Researcher: The site on the hydrolase TatD mixes charged, polar and greasy side chains, mostly on loops. A binder has to repay the cost of stripping water from whichever polar groups it covers. How does a nanobody manage that?

The target sequence is: MAIPVLIDSHCHLNYDYAPKTAEDLVREAALFGVKTLVTIGVDIPSIKQVQTLSDRFPEIYHTIGVHPHEASTLTASDWDILRTAVKHPKCRGIGEVGLDYHYDHSPRETQKDRLREQLAFAAEAGLPVIIHSREAEEDLLEILRDYVRAVPAGRIPGVIHCFTGTLAFGEACLDLGFYISFSGLITFKNSESIREAARRFPLERLLVETDAPYLAPVPFRGKRCEPSMVVETARRLAEVRGMPFAELAQATTDNARRFFSIPLEPIQA

The starting nanobody, numbered sequentially rather than by an antibody scheme, is: QLQLVESGGGLVQAGGSMRLSCAASRNITIYDVGWHRQAPGKQRELVAKITFYGTSYADSVKGRFTISRDNTKNTVYLQMNSLKVEDTAVYYCAAQEEFDNEEYWGQGTQVTVSS

Computed backbone of the complex, before any changes:
């Protein structure tokens, strides 16, 4: 029986996994059916790193963007870099962007300004956004409502990555057309609210992710997370929803392919 | 279970420098790591923190202290420059994985700044 196919919709493969190489991570993911990895940019220096990975590996796609923690570092000249980088044929989103009022590493008005600018950039580029949200739901929703007015009907506006929000926040994002992604947090002992969201939200809007190297799912808690471990997140999501694993895996893989415009590879008999 | 061991404390004259180390029993990369201090009769306070997203400092040490991380050695450092008598305290290393309610603490290292 064939192993169900999965896509890790959000990981940071340019980070340090020594002694494992990127080749090790891709090979090991494939052994568990994880055939596509989306590695997420967070700042200007990361752009070359994620492009290099996606150039080397047919399995890897990437995004570009400036994370709210890095919002103060973005300069006017950096926009020329972003405008060039977005044209890369394996660039599939603008992210990671958003608001983080939990760590608060950049001034909140700066975070909001950089978010608005990158949302406008995404709308113009025709790419979905990858949204970071921590303790900023009210301000974020206000900004996202304005953003979706600029997104043509029928185009996917983005995903709320690593969902930790309230049901009301998630439902508001879904009403705007956003996808919701679940990380290994869904497996954590104290994450019943995340599991309730996963149970209730429409299946056609769900993605799975690792956020590697962080947030290793049970039974790998306390270890460095790797893309192959998304299988445990997907198994727990299937369990939470009362679905066979293979059906959940197919649904989230189809969703990720649609979200990221990832080519369907033909199956040969 | 994550174990943390602080070292590098001792006696130093005001104006001097000292580097504290926090060695972890396993991969420190996935943790938010903070240096806290507790002076006699005072509440414990966070003085520096390093996360995946960057570093932050209490106003009282900004510009004088630098937190850094060496992932190959599973060690977090606190470089303390321009030390003041007010910096005298037991310094503790603490680590927490994001979205986890369990904190891991070292046993502390004494720093004494003499005038």
């Amino acid at each position: 029986m064939a192993i169900p196919v999965l896509i890790d919709s959000h990981c940071h493969l340019n980070y340090d996994y020594a002694p494992k190489t990127a080749e090790d991570l891709v090979r090991e993911a494939a052994l568990f059916g994880v055939k596509t990895l989306v590695t997420i940019g967070v700042d200007i220096p990361s752009i070359k790193q994620v492009q290099t990975l996606s150039d080397r590996f047919p399995e890897i796609y990437h995004t570009i963007g400036v994370h709210p923690h890095e919002a103060s570092t973005l300069t006017a000249s950096d926009w020329d870099i972003l405008r060039t980088a977005v044209k890369h044929p394996k660039c599939r989103g603008i992210g990671e962007v958003g608001l983080d009022y939990h760590y608060d590493h950049s001034p909140r008005e700066t975070q909001k300004d950089r978010l608005r600018e990158q949302l406008a950039f995404a709308a113009e580029a025709g790419l979905p956004v990858i949204i970071h949200s921590r303790e900023a739901e009210e301000d974020l929703l206000e900004i996202l409502r304005d953003y979706v007015r600029a997104v043509p009907a029928g185009r996917i506006p983005g995903v709320i990555h690593c969902f930790t929000g309230t049901l009301a926040f998630g439902e508001a994002c879904l009403d705007l057309g956003f996808y919701i992604s679940f990380s290994g947090l869904i497996t954590f002992k104290n994450s019943e609210s995340i599991r309730e969201a996963a149970r209730r939200f429409p299946l056609e809007r769900l993605l799975v992710e690792t956020d590697a190297p962080y947030l290793a799912p049970v039974p790998f808690r306390g270890k460095r997370c790797e893309p192959s471990m998304v299988v445990e997140t997907a198994r727990r999501l299937a369990e939470v929803r009362g679905m066979p694993f293979a059906e959940l895996a197919q649904a989230t893989t189809d969703n990720a392919r649609r979200f990221f415009s990832i080519p369907l590879e033909p199956i040969q008999a | 279970q994550l174990q943390l061991v602080e070292s590098g404390g001792g006696l130093v004259q005001a104006g001097g420098s000292m580097r504290l180390s926090c060695a972890a029993s396993r991969n420190i990369t996935i943790y938010d790591v903070g240096w806290h201090r507790q002076a006699p009769g005072k509440q414990r306070e966070l003085v520096a923190k390093i996360t995946f997203y960057g570093t932050s400092y209490a106003d009282s040490v900004k510009g004088r202290f630098t937190i850094s991380r060496d992932n190959t050695k599973n060690t977090v450092y606190l470089q303390m420059n321009s030390l003041k008598v007010e910096d005298t305290a037991v310094y503790y290393c603490a680590a927490q994985e994001e979205f986890d309610n369990e904190e891991y603490w070292g046993q502390g290292t004494q720093v004494t700044v003499s005038s």

Modeller: The structures and binding outcomes here are all computer predictions, not measurements. At the start, all three of the nanobody's binding loops, CDR1 to CDR3, touch the target.

Researcher: What does the first round's mutation, D32L in CDR1, do?

Modeller: It is predicted to be tolerated, with no gain, so D32 stays. Leucine cannot make the aspartate's hydrogen bond to target Y103, which suggests that bond is dispensable, though the leucine's placement is uncertain.

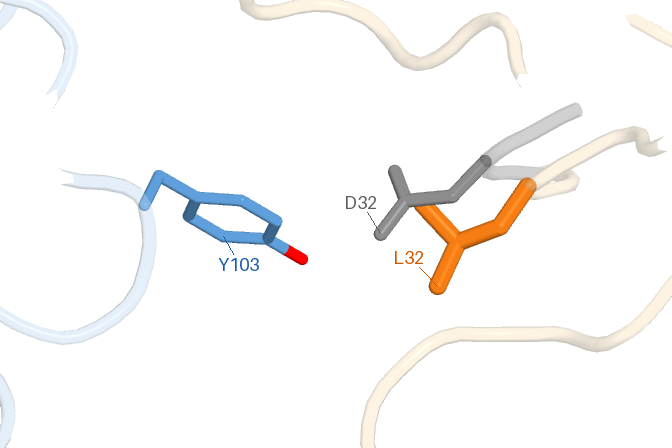
D32L beside target Y103, with the old side chain gray, the new one orange and the target's residues blue. Throughout, dashed lines are the polar contacts of just the one model drawn; some don't hold up in repeat predictions, and the text doesn't count them.

Researcher: And T55Q in CDR2?

Modeller: Predicted affinity is about the same, and T55 stays. Neither side chain keeps a consistent contact with the target.

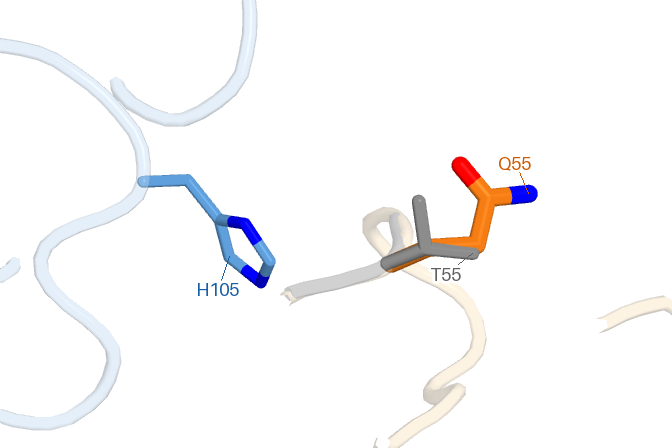
T55Q with target H105.

Researcher: What about its neighbour, S56N?

Modeller: That ranks level too and is not kept. Serine has no lasting target contact to lose, and the asparagine cannot be placed reliably.

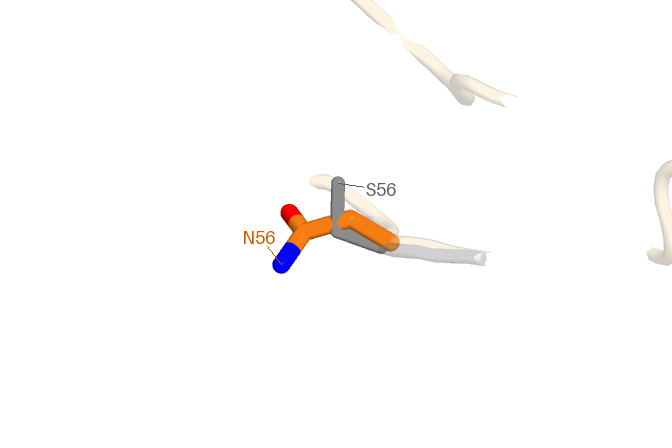
S56N, with no target residue near enough to draw.

Researcher: What if a CDR2 ring is removed, with Y53S?

Modeller: Predicted binding hardly changes, so Y53 remains. The tyrosine lies against target H69, Y103 and H105, while the serine's position is unclear. The contacts don't explain why losing the ring costs so little.

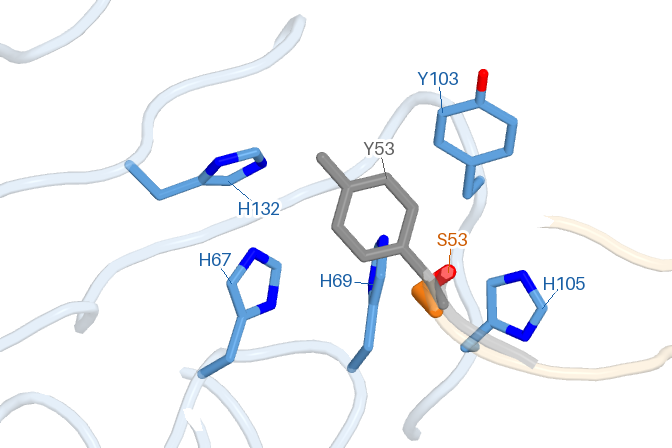
Y53S laid onto the earlier design's pose, with target H69, Y103 and H105.

Researcher: How does Y31H in CDR1 fare?

Modeller: It ranks worse and is dropped. The tyrosine only grazes target G222 and the histidine's placement is uncertain, so the cause is unclear.

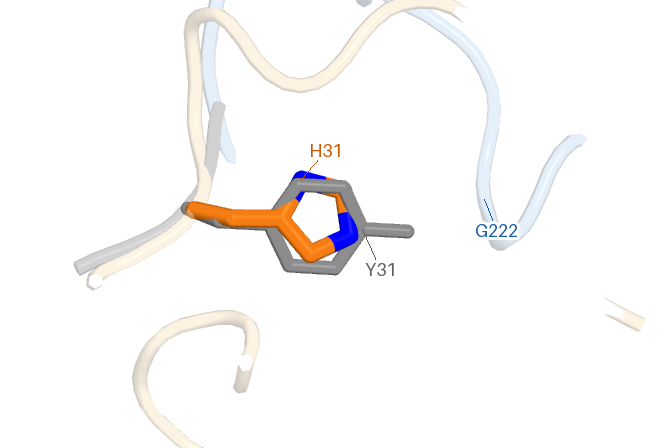
Y31H near target G222.

Researcher: What happens with N101D in CDR3?

Modeller: Predicted affinity rises, making this the best design so far. The asparagine merely brushes target N190, whereas the aspartate hydrogen-bonds to it. Binder F99 also gains contact with target F188, so the loop may sit more snugly.

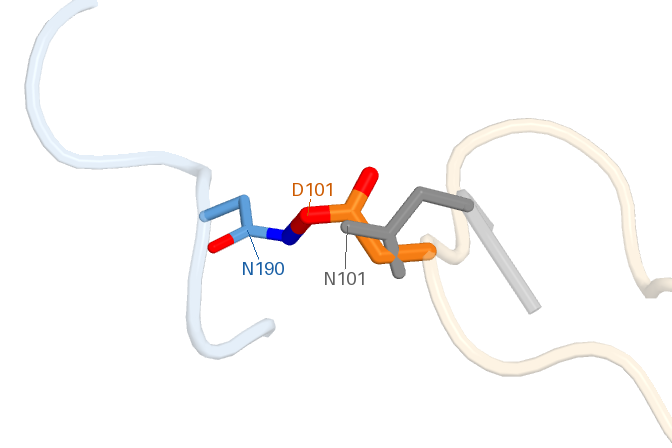
N101D beside target N190.

Researcher: With D101 in place, what does T29D in CDR1 do?

Modeller: It is predicted to be advantageous and is carried forward. Threonine skims target Y214, but aspartate forms a salt bridge with target R224, which also gains a hydrogen bond from binder N27. Pairing that arginine with an opposite charge probably accounts for the gain.

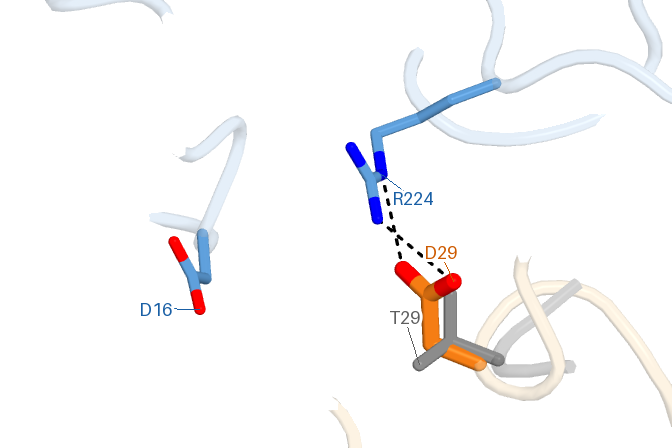
T29D with target D16 and R224.

Researcher: And D29I at the same position?

Modeller: Predicted affinity falls. The salt bridge and binder N27's hydrogen bond to target R224 both disappear, leaving isoleucine in only glancing contact with target D16, P213 and Y214. D29 stays.

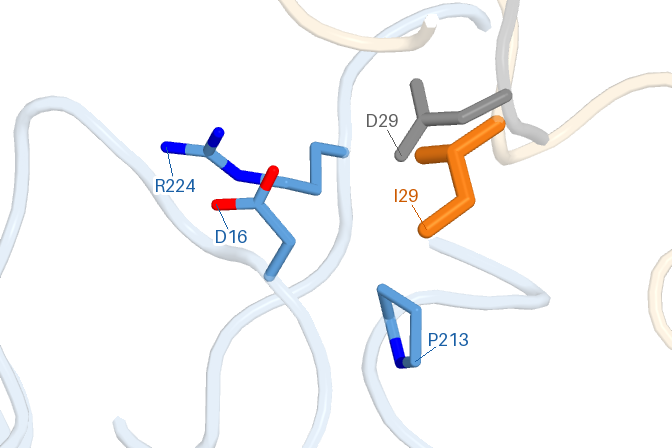
D29I with target D16, P213 and R224.

Researcher: What about a smaller branched residue, D29V?

Modeller: This is also expected to be a weaker binder than the best design so far. Valine rests against target R224 but cannot pair with its charge. Binder N27 loses its bond to that arginine, and binder D32 its packing against target Y103. Nonpolar contact seems a poor substitute for the salt bridge.

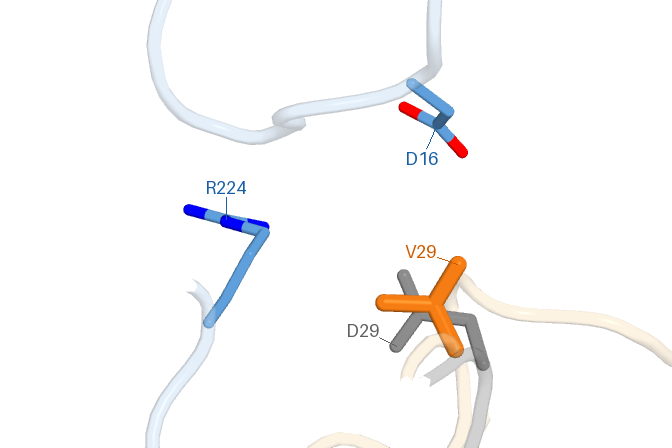
D29V with target D16 and R224.

Researcher: And reversing the charge, with D29K?

Modeller: It is predicted to be severely damaging, so D29 is retained. The lysine's position is uncertain, but it cannot keep the salt bridge and plausibly repels target R224.

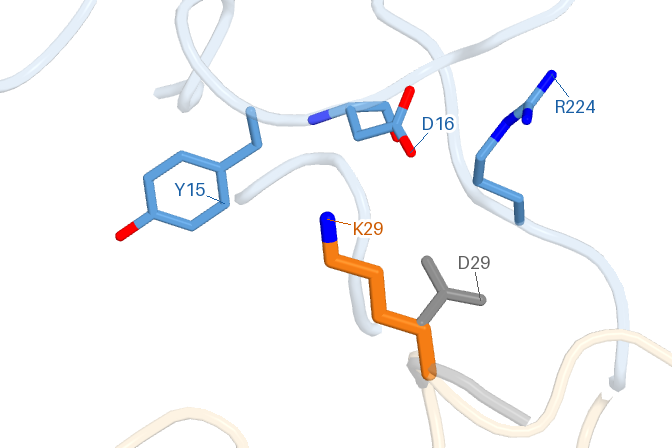
D29K with target Y15, D16 and R224.

Researcher: How does the round with F99K in CDR3 go?

Modeller: The mutation is predicted to weaken binding and is set aside. Phenylalanine nestles among target R134, T164, L185 and L215, whereas lysine lies against target C162 and hydrogen-bonds to its backbone. Binder N27 and E97 gain bonds to the target backbone, but binder I30, F52 and D101 lose contacts with target G222, Y214 and N190, respectively. A ring probably fills this partly greasy pocket better than a flexible, charged chain.

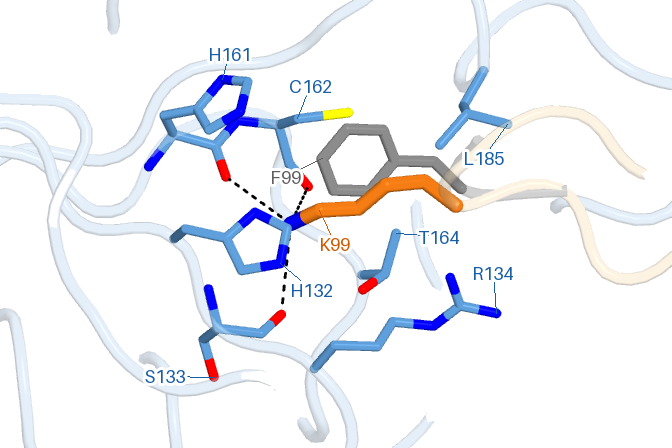
F99K, with the old binder laid onto the new pose, among target R134, C162, T164 and L185.

Researcher: What does F52R in CDR2 do?

Modeller: Predicted affinity rises sharply, and this becomes the best design so far. Phenylalanine contacts target Y15 and Y214. Arginine keeps the Y214 contact and adds a salt bridge to target D211, so it likely benefits from being long enough to pack while delivering a charge. Elsewhere, binder F99's backbone gains a hydrogen bond to target N190, and binder Y53 loses contact with target H105.

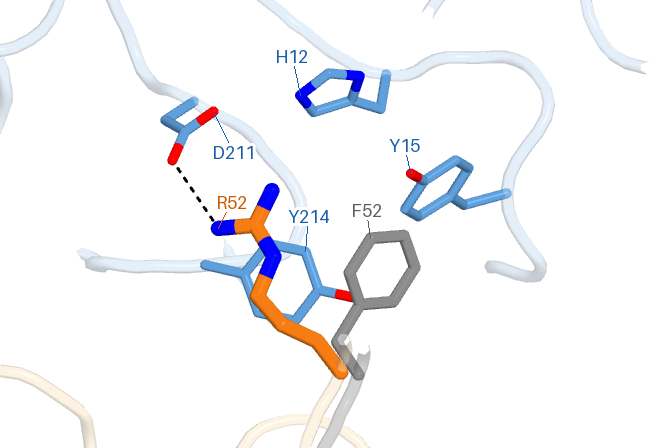
F52R with target Y15, D211 and Y214.

Researcher: On that design, what about R26H in CDR1?

Modeller: It is predicted to be tolerated but no better, so R26 stays. Arginine leans on target G222, which histidine scarcely reaches. Binder I30 and F99 lose contact with target K223 and F188, respectively, at little apparent cost.

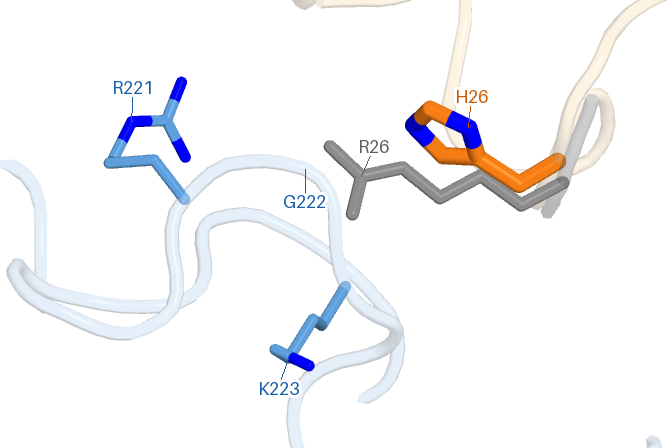
R26H beside target R221, G222 and K223.

Researcher: And R52I?

Modeller: That ranks far worse, and R52 is kept. Isoleucine still meets target Y214, but the bridge to target D211 is gone. Binder I30, Y53 and F99 also lose contacts with target R224, H67 and N190, respectively. Phenylalanine, isoleucine and arginine all touch Y214, which points to the charge pair as arginine's advantage.

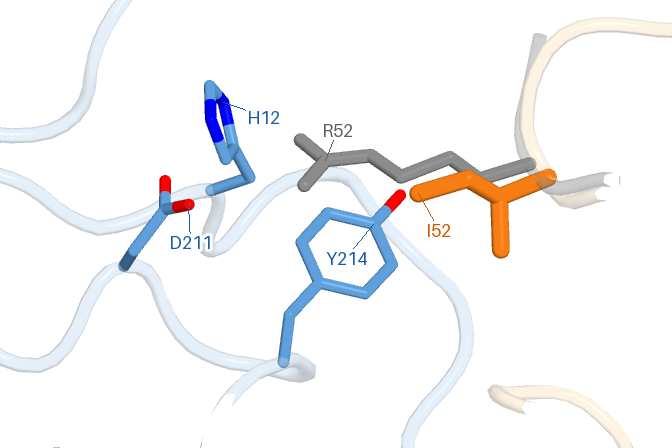
R52I with target H12, D211 and Y214.

Researcher: What comes of I30Y in CDR1?

Modeller: Predicted affinity falls steeply, so I30 stays. Isoleucine fits against target G222, K223 and R224. Tyrosine contacts target P213, Y214 and R224, and binder D29 loses its salt bridge. The larger ring may disturb that neighbouring charge pair.

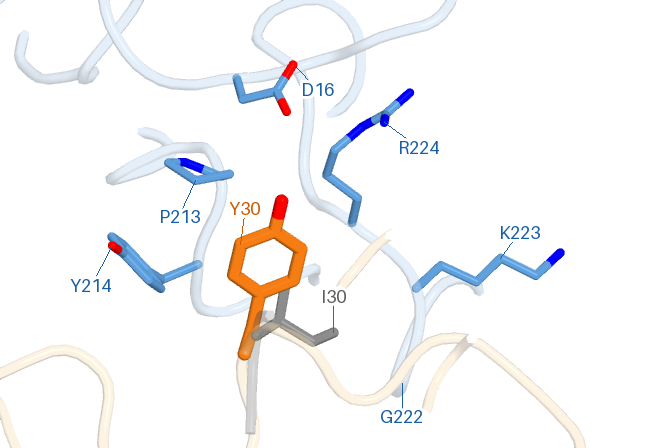
I30Y among target P213, Y214, G222, K223 and R224.

Researcher: How about E98Y in CDR3?

Modeller: It is expected to give a weaker binder and is not adopted. Glutamate touches target Y103 and forms a salt bridge with target R134. Tyrosine hydrogen-bonds to R134 and lies against it and target L215. Binder F99 loses both those residues and target F188, while gaining target I194. The lost charge pair and competition with F99 could both contribute.

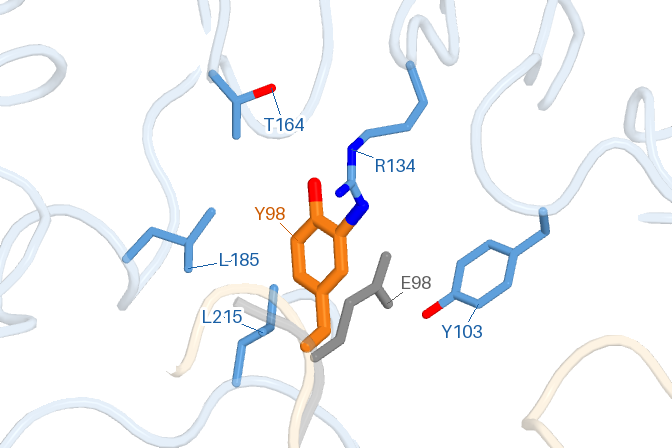
E98Y with target Y103, R134 and L215.

Researcher: What does the reversion D101N do?

Modeller: Predicted binding is essentially unchanged, so D101 stays. Here both residues touch and hydrogen-bond to target N190. Aspartate's earlier advantage may therefore reflect making that bond, more than carrying a charge.

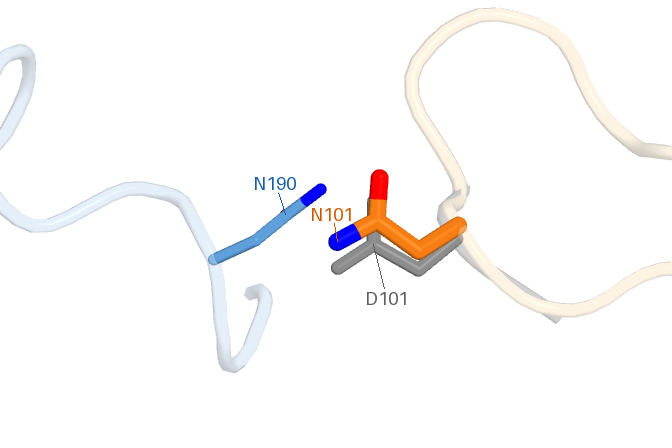
D101N beside target N190.

Researcher: Which design is best overall?

Modeller: The one combining T29D, F52R and N101D. It ranks far better than the start, and its interface is predicted with confidence.

Its sequence is: QLQLVESGGGLVQAGGSMRLSCAASRNIDIYDVGWHRQAPGKQRELVAKITRYGTSYADSVKGRFTISRDNTKNTVYLQMNSLKVEDTAVYYCAAQEEFDDEEYWGQGTQVTVSS

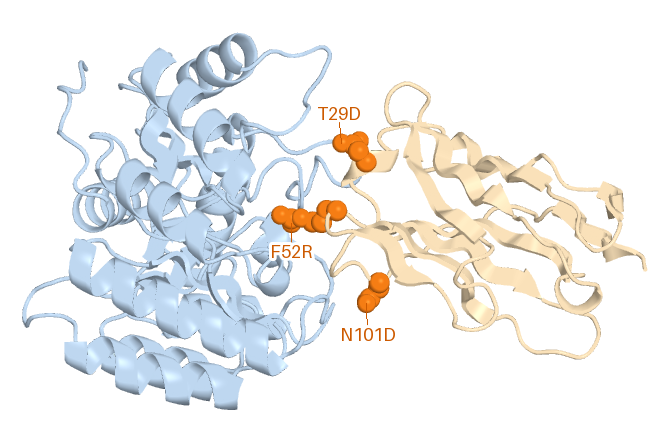
The whole final complex, with the target pale blue, the binder pale orange and side chains that differ from the start as orange spheres.

Researcher: So what does this target want from a binder?

Modeller: The predictions favor charges matched to their local partners: arginine at binder position 52 for target D211, aspartate at 29 for target R224, and glutamate at 98 for target R134. Binder E97 and D100 also pair with target R221, though no mutation tests them.

For packing, they favor a compact isoleucine at binder position 30 along target G222 to R224, and phenylalanine at 99 in the pocket around target L185 and L215. Binder position 101 takes aspartate or asparagine in the final design, both bonding to target N190. Tyrosine is preferred over histidine at 31, for unclear reasons, while 26, 32, 53, 55 and 56 each tolerate the one replacement tried.

The predictions argue against hydrophobic or, especially, positive side chains at 29, a bulky ring at 30, purely nonpolar residues at 52, tyrosine at 98 and lysine at 99.